# Fitting a helical minibinder to a DUF1841 family protein

This site on a DUF1841 family protein from Betaproteobacteria posed a problem of mixed chemistry. Its helices presented leucine, phenylalanine and methionine side chains close to charged and polar groups, so a binder had to cover greasy surface without leaving buried polar atoms unpaired.

Target sequence: MKEYNPESAPEPESWLELDEQERLLLVERYHRLERIKLPNLTMHALFHTIVENQIASNLEPVVGAVERLMKEGLSRHDAVHAVGSVVAEHLFELLKNKPDDDAATTQARYNAAVERLNATSWRGGQR

Starting minibinder, 78 residues: MSSEEERNNLLLQFINVFTRPSGYKADVARELREALRRGASYDELREIVREHLLDDIEDEGREEFGGRFRELLEEAEQ

The predicted pose of the binder on its target:
Amino acid sequence: MKEYNPESAPEPESWLELDEQERLLLVERYHRLERIKLPNLTMHALFHTIVENQIASNLEPVVGAVERLMKEGLSRHDAVHAVGSVVAEHLFELLKNKPDDDAATTQARYNAAVERLNATSWRGGQR
Amino acid sequence: MSSEEERNNLLLQFINVFTRPSGYKADVARELREALRRGASYDELREIVREHLLDDIEDEGREEFGGRFRELLEEAEQ
């Protein structure tokens, strides 16, 4: 795989065959070439890459959410970013407060947050 | 614990991507790689990430979703 475009889902086996550095560099390169201004390009690309890894690994709540958000009118790129914000929020909570919950409960919370994403609310938060 | 639950551990997913050579926070990435080589516990890895990257992670979350960052987390907890 020689380039990445968030509007075209990478073929899962080709994506997973790349090492993580290659994936991260492809995502960073896309955002640089599109001249997307970001305060922290690398951190943004990390969350973007995590979401693409989840999609390529067929994590069903994430795959379903991206498909649903696109049917509701988001671009694929915006759908990936919406899931990425949930990744960041849940990672932040994990780091700030060590949860009492087991891994299954923590995963269920992530899945539920992803399933509650909708295009209207996400667009409203962008404004 | 199922294979899917292990693959969906957000902290480990983050560490796996972060510790590749990128130049960004290379000293923290090196510390995490060294800890992984030692067989450091999940709690030790969590504390390294928390100590060095918590603010960066918070800033990125707020950048992508603005004032709804905490609201999404609270909805998931319900």
């Amino acid at each position: 795989m020689k380039e990445y475009n968030p509007e075209s889902a990478p073929e899962p086996e080709s994506w997973l065959e790349l090492d993580e550095q290659e994936r991260l560099l492809l995502v960073e390169r896309y955002h640089r070439l599109e001249r997307i201004k970001l305060p922290n390009l690398t951190m943004h690309a990390l969350f973007h890459t995590i979401v693409e890894n989840q999609i390529a690994s067929n994590l069903e709540p994430v795959v379903g959410a991206v498909e649903r958000l696109m049917k509701e009118g988001l671009s694929r790129h915006d759908a990936v970013h919406a899931v990425g914000s949930v990744v960041a929020e849940h990672l932040f909570e994990l780091l700030k407060n060590k949860p009492d919950d087991d891994a299954a409960t923590t995963q269920a919370r992530y899945n539920a947050a992803v399933e509650r994403l909708n295009a209207t609310s996400w667009r409203g938060g962008q404004r | 614990m199922s294979s899917e639950e292990e693959r969906n551990n957000l902290l480990l997913q983050f560490i796996n991507v972060f510790t590749r050579p990128s130049g960004y926070k290379a000293d923290v990435a090196r510390e995490l790689r060294e800890a992984l080589r030692r067989g450091a516990s999940y709690d030790e890895l969590r504390e390294i990430v928390r100590e060095h990257l918590l603010d960066d992670i918070e800033d990125e979350g707020r950048e992508e979703f603005g004032g709804r960052f905490r609201e999404l987390l609270e909805e998931a907890e319900q």

All structures and binding outcomes here were computed from modelled interfaces, not measured. Each mutant was made from the working design, meaning the best one up to that point, and compared with it. Changed positions always belong to the binder.

## 1. Positions 1, 50 and 75

Changing M to I at position 1, R to W at position 50 and E to D at position 75 left predicted binding about the same. W50 kept the arginine's contact with target L95 and reached K98, but binder R46 lost its hydrogen bonds to the backbone of target L94 and L95, bonding to P99 instead. These shifts may have cancelled out. Neither I1 nor D75 engaged the target steadily, and the starting design stayed.

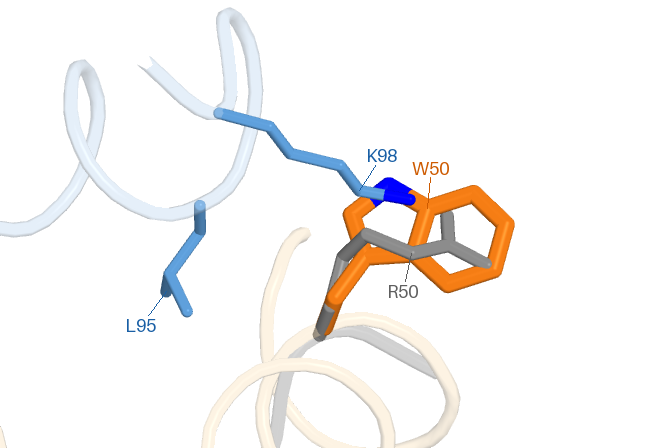
R to W at position 50 beside target L95 and K98, with the old side chain gray, the new one orange and target residues blue. In every panel, a dashed line is a polar contact in that particular model; the text counts only contacts that most of the models share.

## 2. Positions 46, 56 and 69

R to F at position 46, D to S at position 56 and F to W at position 69 came out level in the prediction and were not kept. F46 could not make the arginine's hydrogen bonds but lay against target L94, L95 and K98, so nonpolar contact possibly compensated. W69 covered target A88, E89 and F92 as phenylalanine had, and position 56 remained peripheral.

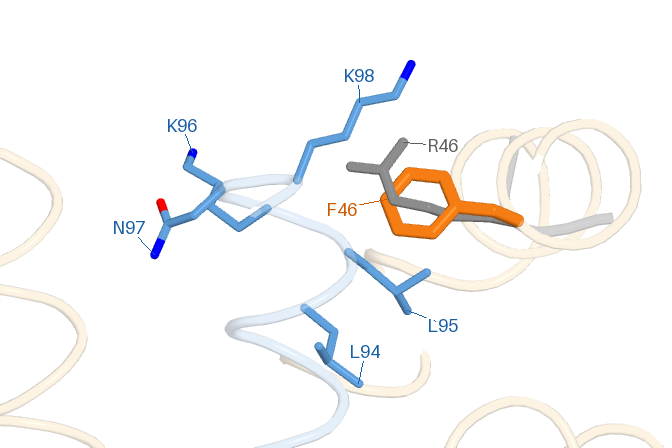
R to F at position 46, with target L94, L95, K96, N97 and K98.

## 3. Positions 13 and 70

Q to F at position 13 with R to M at position 70 was disfavored by the calculation. In the first helix, Q13 had hydrogen-bonded to target Q54. The ring met I50, N53 and Q54 on the target but offered the two amides no polar partner, a plausible cost. Position 70 also lost a faint contact with target F92.

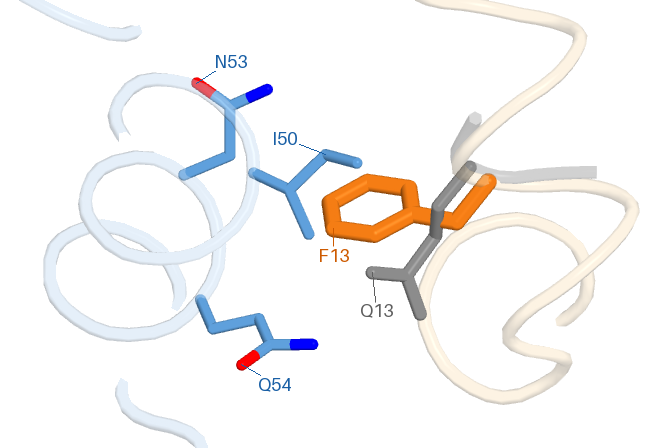
Q to F at position 13, with target I50, N53 and Q54.

## 4. Positions 14 and 20

F to M at position 14 and R to H at position 20 made no clear predicted difference. F14 had sat among target M43, F47, I50 and L91. Methionine kept the last two and added L46, suggesting that a flexible hydrophobe could serve here. H20 held on to target Q21 but no longer reached E20.

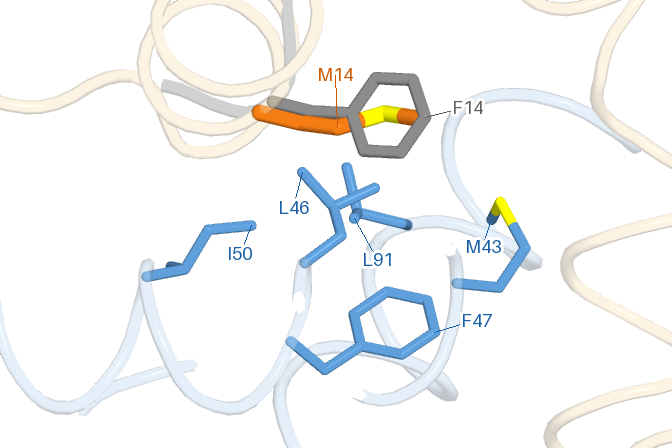
F to M at position 14, with target M43, L46, F47, I50 and L91.

## 5. Positions 3, 60 and 72

This mutant combined S to E at position 3, E to F at position 60 and L to F at position 72, and was predicted to bind more tightly. In the third helix, E60 had hydrogen-bonded to target H44 while holding a charge against the nonpolar M43 and F47. Phenylalanine gave up the bond but kept those neighbours, which probably suited an uncharged ring. In the fourth helix, F72 extended the leucine's contact with target E89 to H90 and E93. Position 3 had no stable partner before or after. Their separate shares were unresolved, and all three entered the working design.

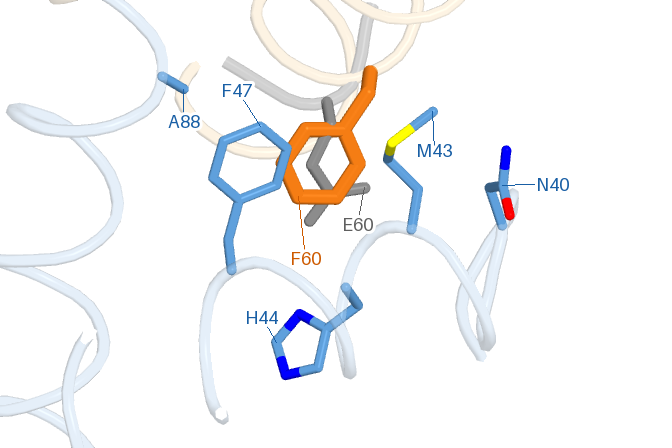
E to F at position 60, with target N40, M43, H44, F47 and A88.

## 6. Positions 10, 11 and 72

The calculation was indifferent to L to M at position 10, L to T at position 11 and F to S at position 72, so none was retained. M10 added target V87 to H90 and Y110, while the smaller T11 kept target L91 but lost L94. S72 traded the ring's packing for hydrogen bonds with target E89 and R116, so an aromatic there appeared replaceable.

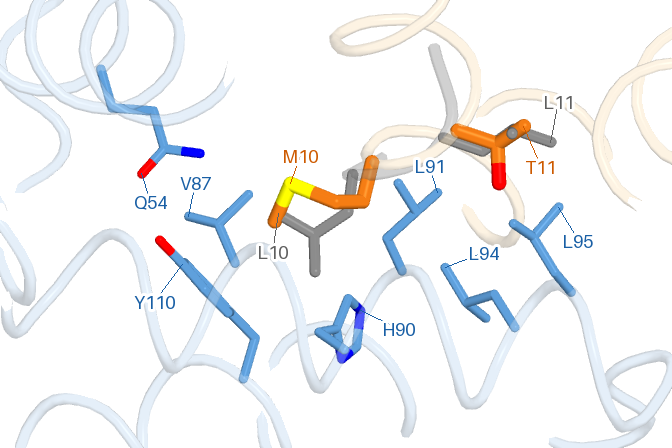
L to M at position 10 and L to T at position 11, with target residues including V87, H90, L91, L94 and Y110.

## 7. Positions 21, 49 and 54

P to S at position 21, V to S at position 49 and L to D at position 54 produced a large predicted loss. V49 and L54 had both rested against target L95, with L54 also meeting F92 and K96. Their polar replacements only grazed the target, the loop at position 21 lost its backbone hydrogen bond to target Q21, and the binder shifted. Bringing a carboxylate to a greasy patch was a likely cost, though it was not tested alone.

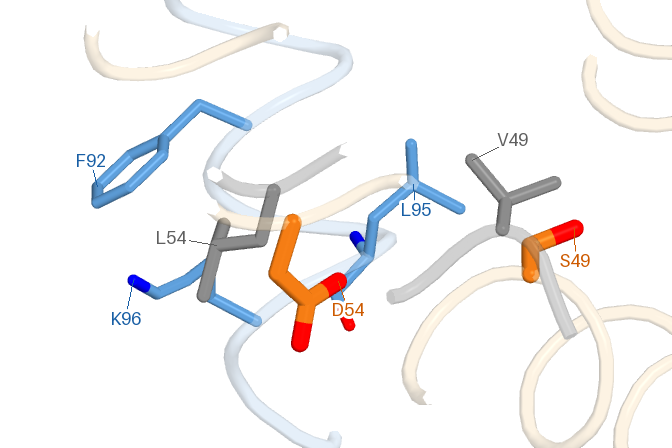
L to D at position 54 and V to S at position 49, with target F92, L95 and K96.

## 8. Positions 54, 60 and 72

With L to M at position 54, F to I at position 60 and F to Y at position 72, the mutant came out behind in the prediction. Y72 kept target E89 but lost H90 and E93. M54 and I60 retained their predecessors' partners, so the contacts explained little, though branched isoleucine may have fitted target M43 and F47 less well than a flat ring.

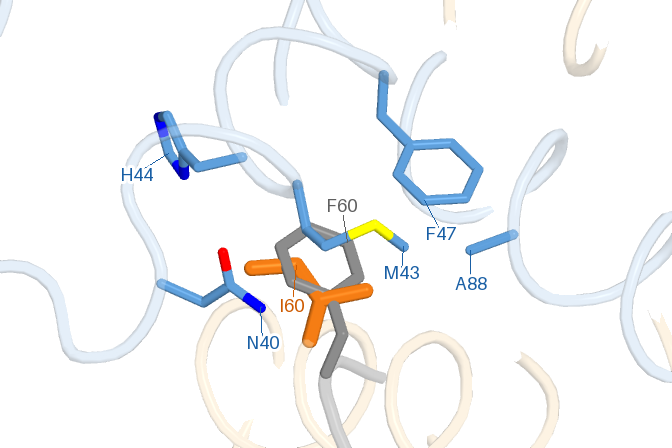
F to I at position 60, with target N40, M43, H44, F47 and A88.

## 9. Positions 46 and 54

R to A at position 46 plus L to N at position 54 was expected to hurt. Alanine lost the hydrogen bonds to the backbone of target L94 and L95 and, unlike the earlier phenylalanine, supplied almost no packing in return. N54 kept target F92 but let go of L95 and K96. Both changes withdrew from target L95, a plausible reason for the loss.

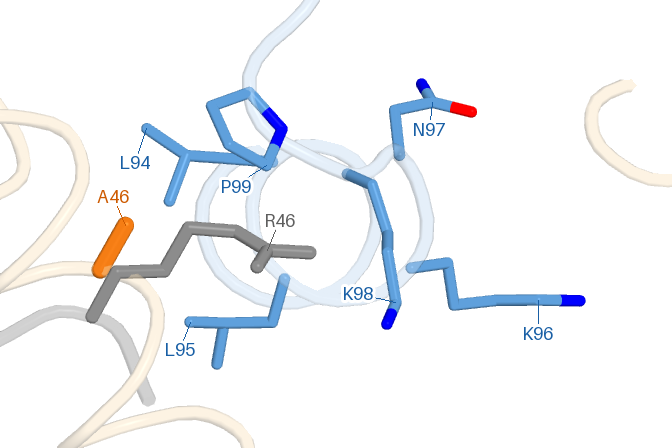
R to A at position 46, with target residues L94 through P99.

## 10. Positions 65 and 77

F to L at position 65 and E to T at position 77 brought neither a predicted gain nor a loss, and the working design stood. F65 had spread across target H81, G84, S85, A88 and W122, whereas leucine met only S85. T77 gave up a salt bridge to target K96. The shrinking contacts did not explain the even result.

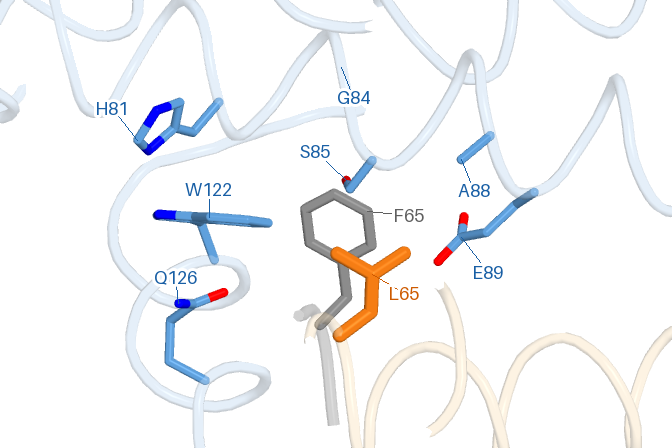
F to L at position 65, with target residues including H81, G84, S85, A88 and W122.

## 11. Positions 42, 50 and 69

A mutant carrying Y to W at position 42, R to M at position 50 and F to V at position 69 was predicted to bind more weakly. W42 reached target P99 and M50 stayed on L95, but V69 lost the ring's hold on target A88, E89 and F92. Since tryptophan had been tolerated at position 69, valine was perhaps too short.

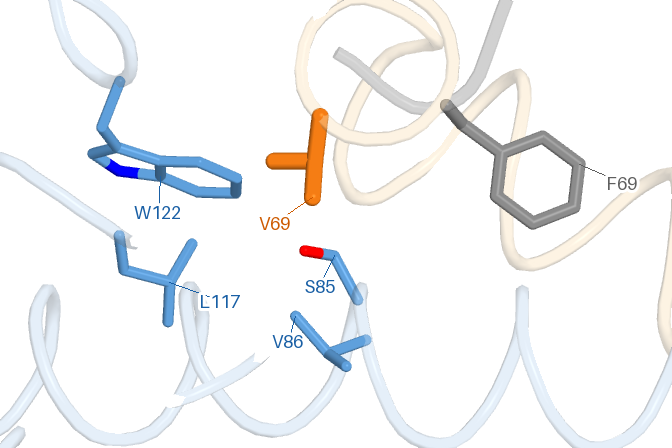
F to V at position 69, with the old binder laid onto the new pose and target S85, V86, L117 and W122 drawn.

## 12. Positions 11 and 60

L to V at position 11 and F to Q at position 60 were roughly neutral in the calculation. V11 touched target L95 as well as L91 and L94, and Q60 kept target M43 and F47 while losing H44. Position 60 thus seemed not to require a ring, as an uncharged chain of similar reach served in this pairing.

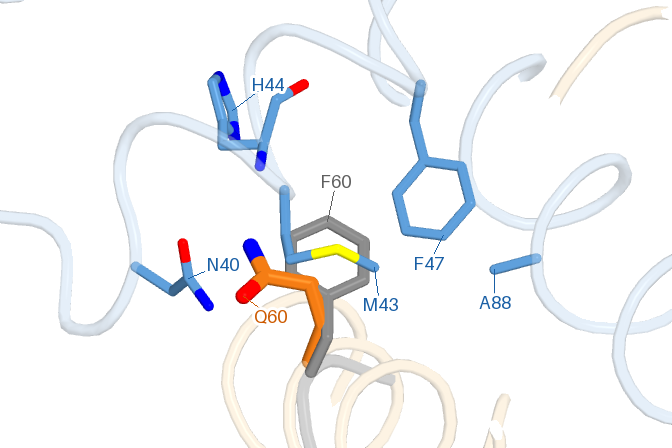
F to Q at position 60, with target N40, M43, H44, F47 and A88.

## 13. Positions 8 and 65

N to Y at position 8 and F to L at position 65 produced a large predicted gain. N8 had touched target Q107, whereas tyrosine lay against L94 and P99, nonpolar surfaces suited to a ring. Binder R7 also gained contact with target P99 and a hydrogen bond to the backbone of D101. L65 again kept only target S85. Because that change had appeared in the neutral mutant 10, Y8 was the likelier source, perhaps by anchoring the first helix to this target loop. Both changes joined the working design.

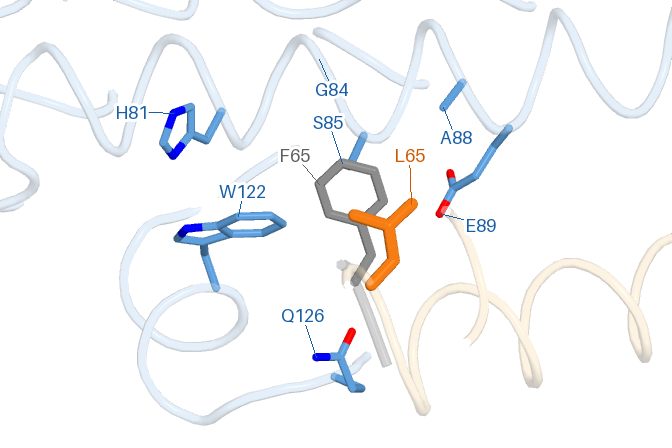
F to L at position 65, with target residues including H81, S85, A88 and W122.

## 14. Positions 7, 54 and 72

R to M at position 7, L to P at position 54 and F to Y at position 72 were strongly disfavored by the calculation. The binder could not be placed reliably, leaving its new contacts unknown. Proline may have distorted the third helix where L54 had met target F92 and L95, and a methionine side chain could not replace the hydrogen bond from R7 to target D101. F72 had lain against target E89 and E93.

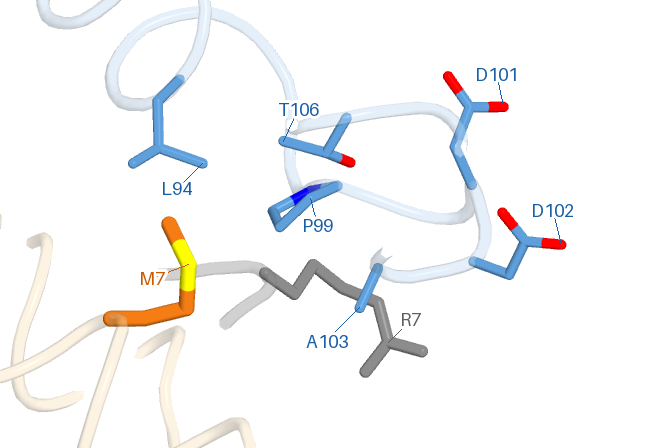
R to M at position 7, with the mutant laid onto the earlier design's pose beside target L94, P99, D101, D102, A103 and T106.

## 15. Positions 43 and 65

Predicted binding hardly moved with D to E at position 43 and L to F at position 65, and neither was adopted. E43 still touched target K98 but lost the salt bridge. The restored F65 regained target H81, G84, A88 and W122 without evident benefit, again suggesting that either residue could serve there.

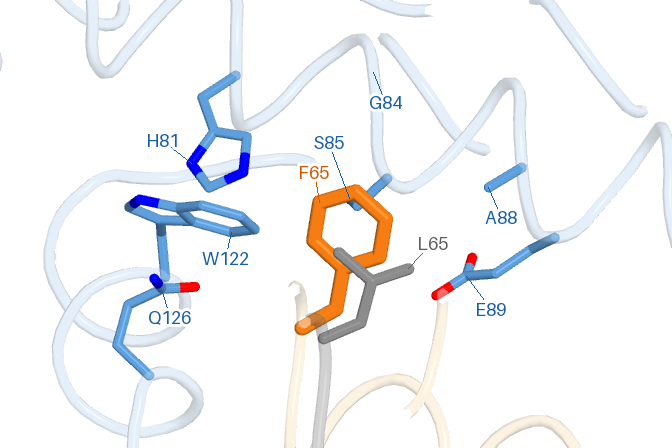
L to F at position 65, with target residues including H81, G84, S85, A88 and W122.

## 16. Positions 13 and 17

Q to V at position 13 with V to L at position 17 roughly tied the working design in the prediction. V13 exchanged the hydrogen bond to target Q54 for contact with I50. L17 kept target T49 and moved from L24 and L46 to E20 and I50. That hydrogen bond therefore looked dispensable, and bulk may have been the greater difficulty for phenylalanine in mutant 3.

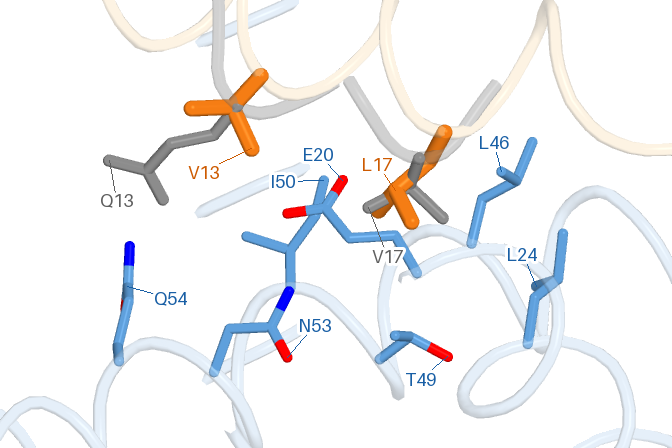
V to L at position 17 and Q to V at position 13, with target E20, L24, L46, T49, I50, N53 and Q54.

## 17. Positions 6, 60 and 65

E to V at position 6, F to I at position 60 and L to F at position 65 came out behind in the prediction. V6 lost target A103, while F65 added G84 and A88. I60 kept target M43 and F47 but exchanged H44 and A88 for N40. Binder R7 also lost its grip on target P99 and D101. Both mutants containing I60 fell behind, though neither isolated it.

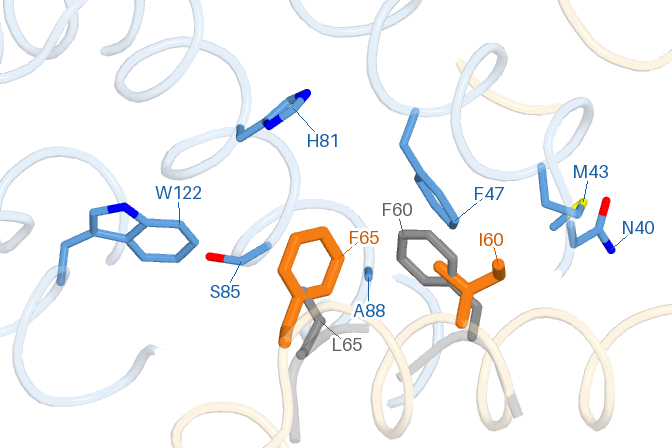
L to F at position 65 and F to I at position 60, with target N40, M43, F47, H81, S85, A88 and W122.

## The final design and what the target wanted

The best design was mutant 13, predicted to bind far more tightly than the start. It carried E3, F60 and F72 from mutant 5, plus Y8 and L65.

Final sequence: MSEEEERYNLLLQFINVFTRPSGYKADVARELREALRRGASYDELREIVREHLLDDIEDFGREELGGRFREFLEEAEQ

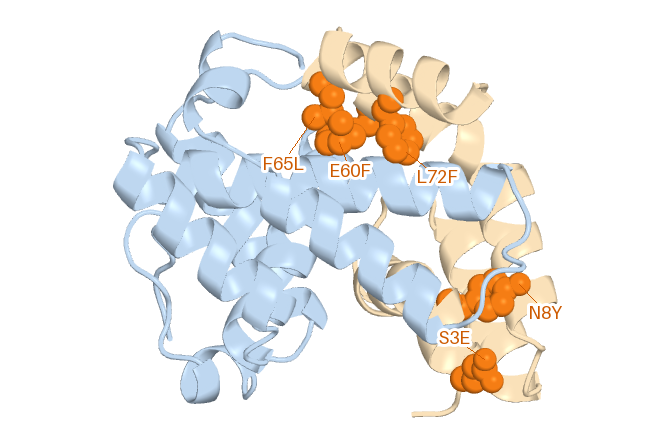
The whole final complex, with the target pale blue, the binder pale orange and side chains that differ from the start as orange spheres.

The predictions favored a hydrophobic core, with binder L11, F14 and I57 around target L91, and binder V49 and L54 over target L95, the leucine also covering F92. They favored designs with tyrosine at position 8 and arginine at position 7 against the target's P99 loop, and an uncharged residue with reach, F or Q, at position 60 over target M43 and F47. A large side chain at position 46 and an aromatic at position 69 also appeared worth keeping, while positions 10, 11, 14 and 65 tolerated some variation.

Changes always came in groups, so these preferences were inferred. The calculation disfavored every mutant that replaced L54, most strongly those with aspartate or proline. It also disfavored those with serine at position 49, alanine at 46, valine at 69, isoleucine at 60, tyrosine at 72 or phenylalanine at 13.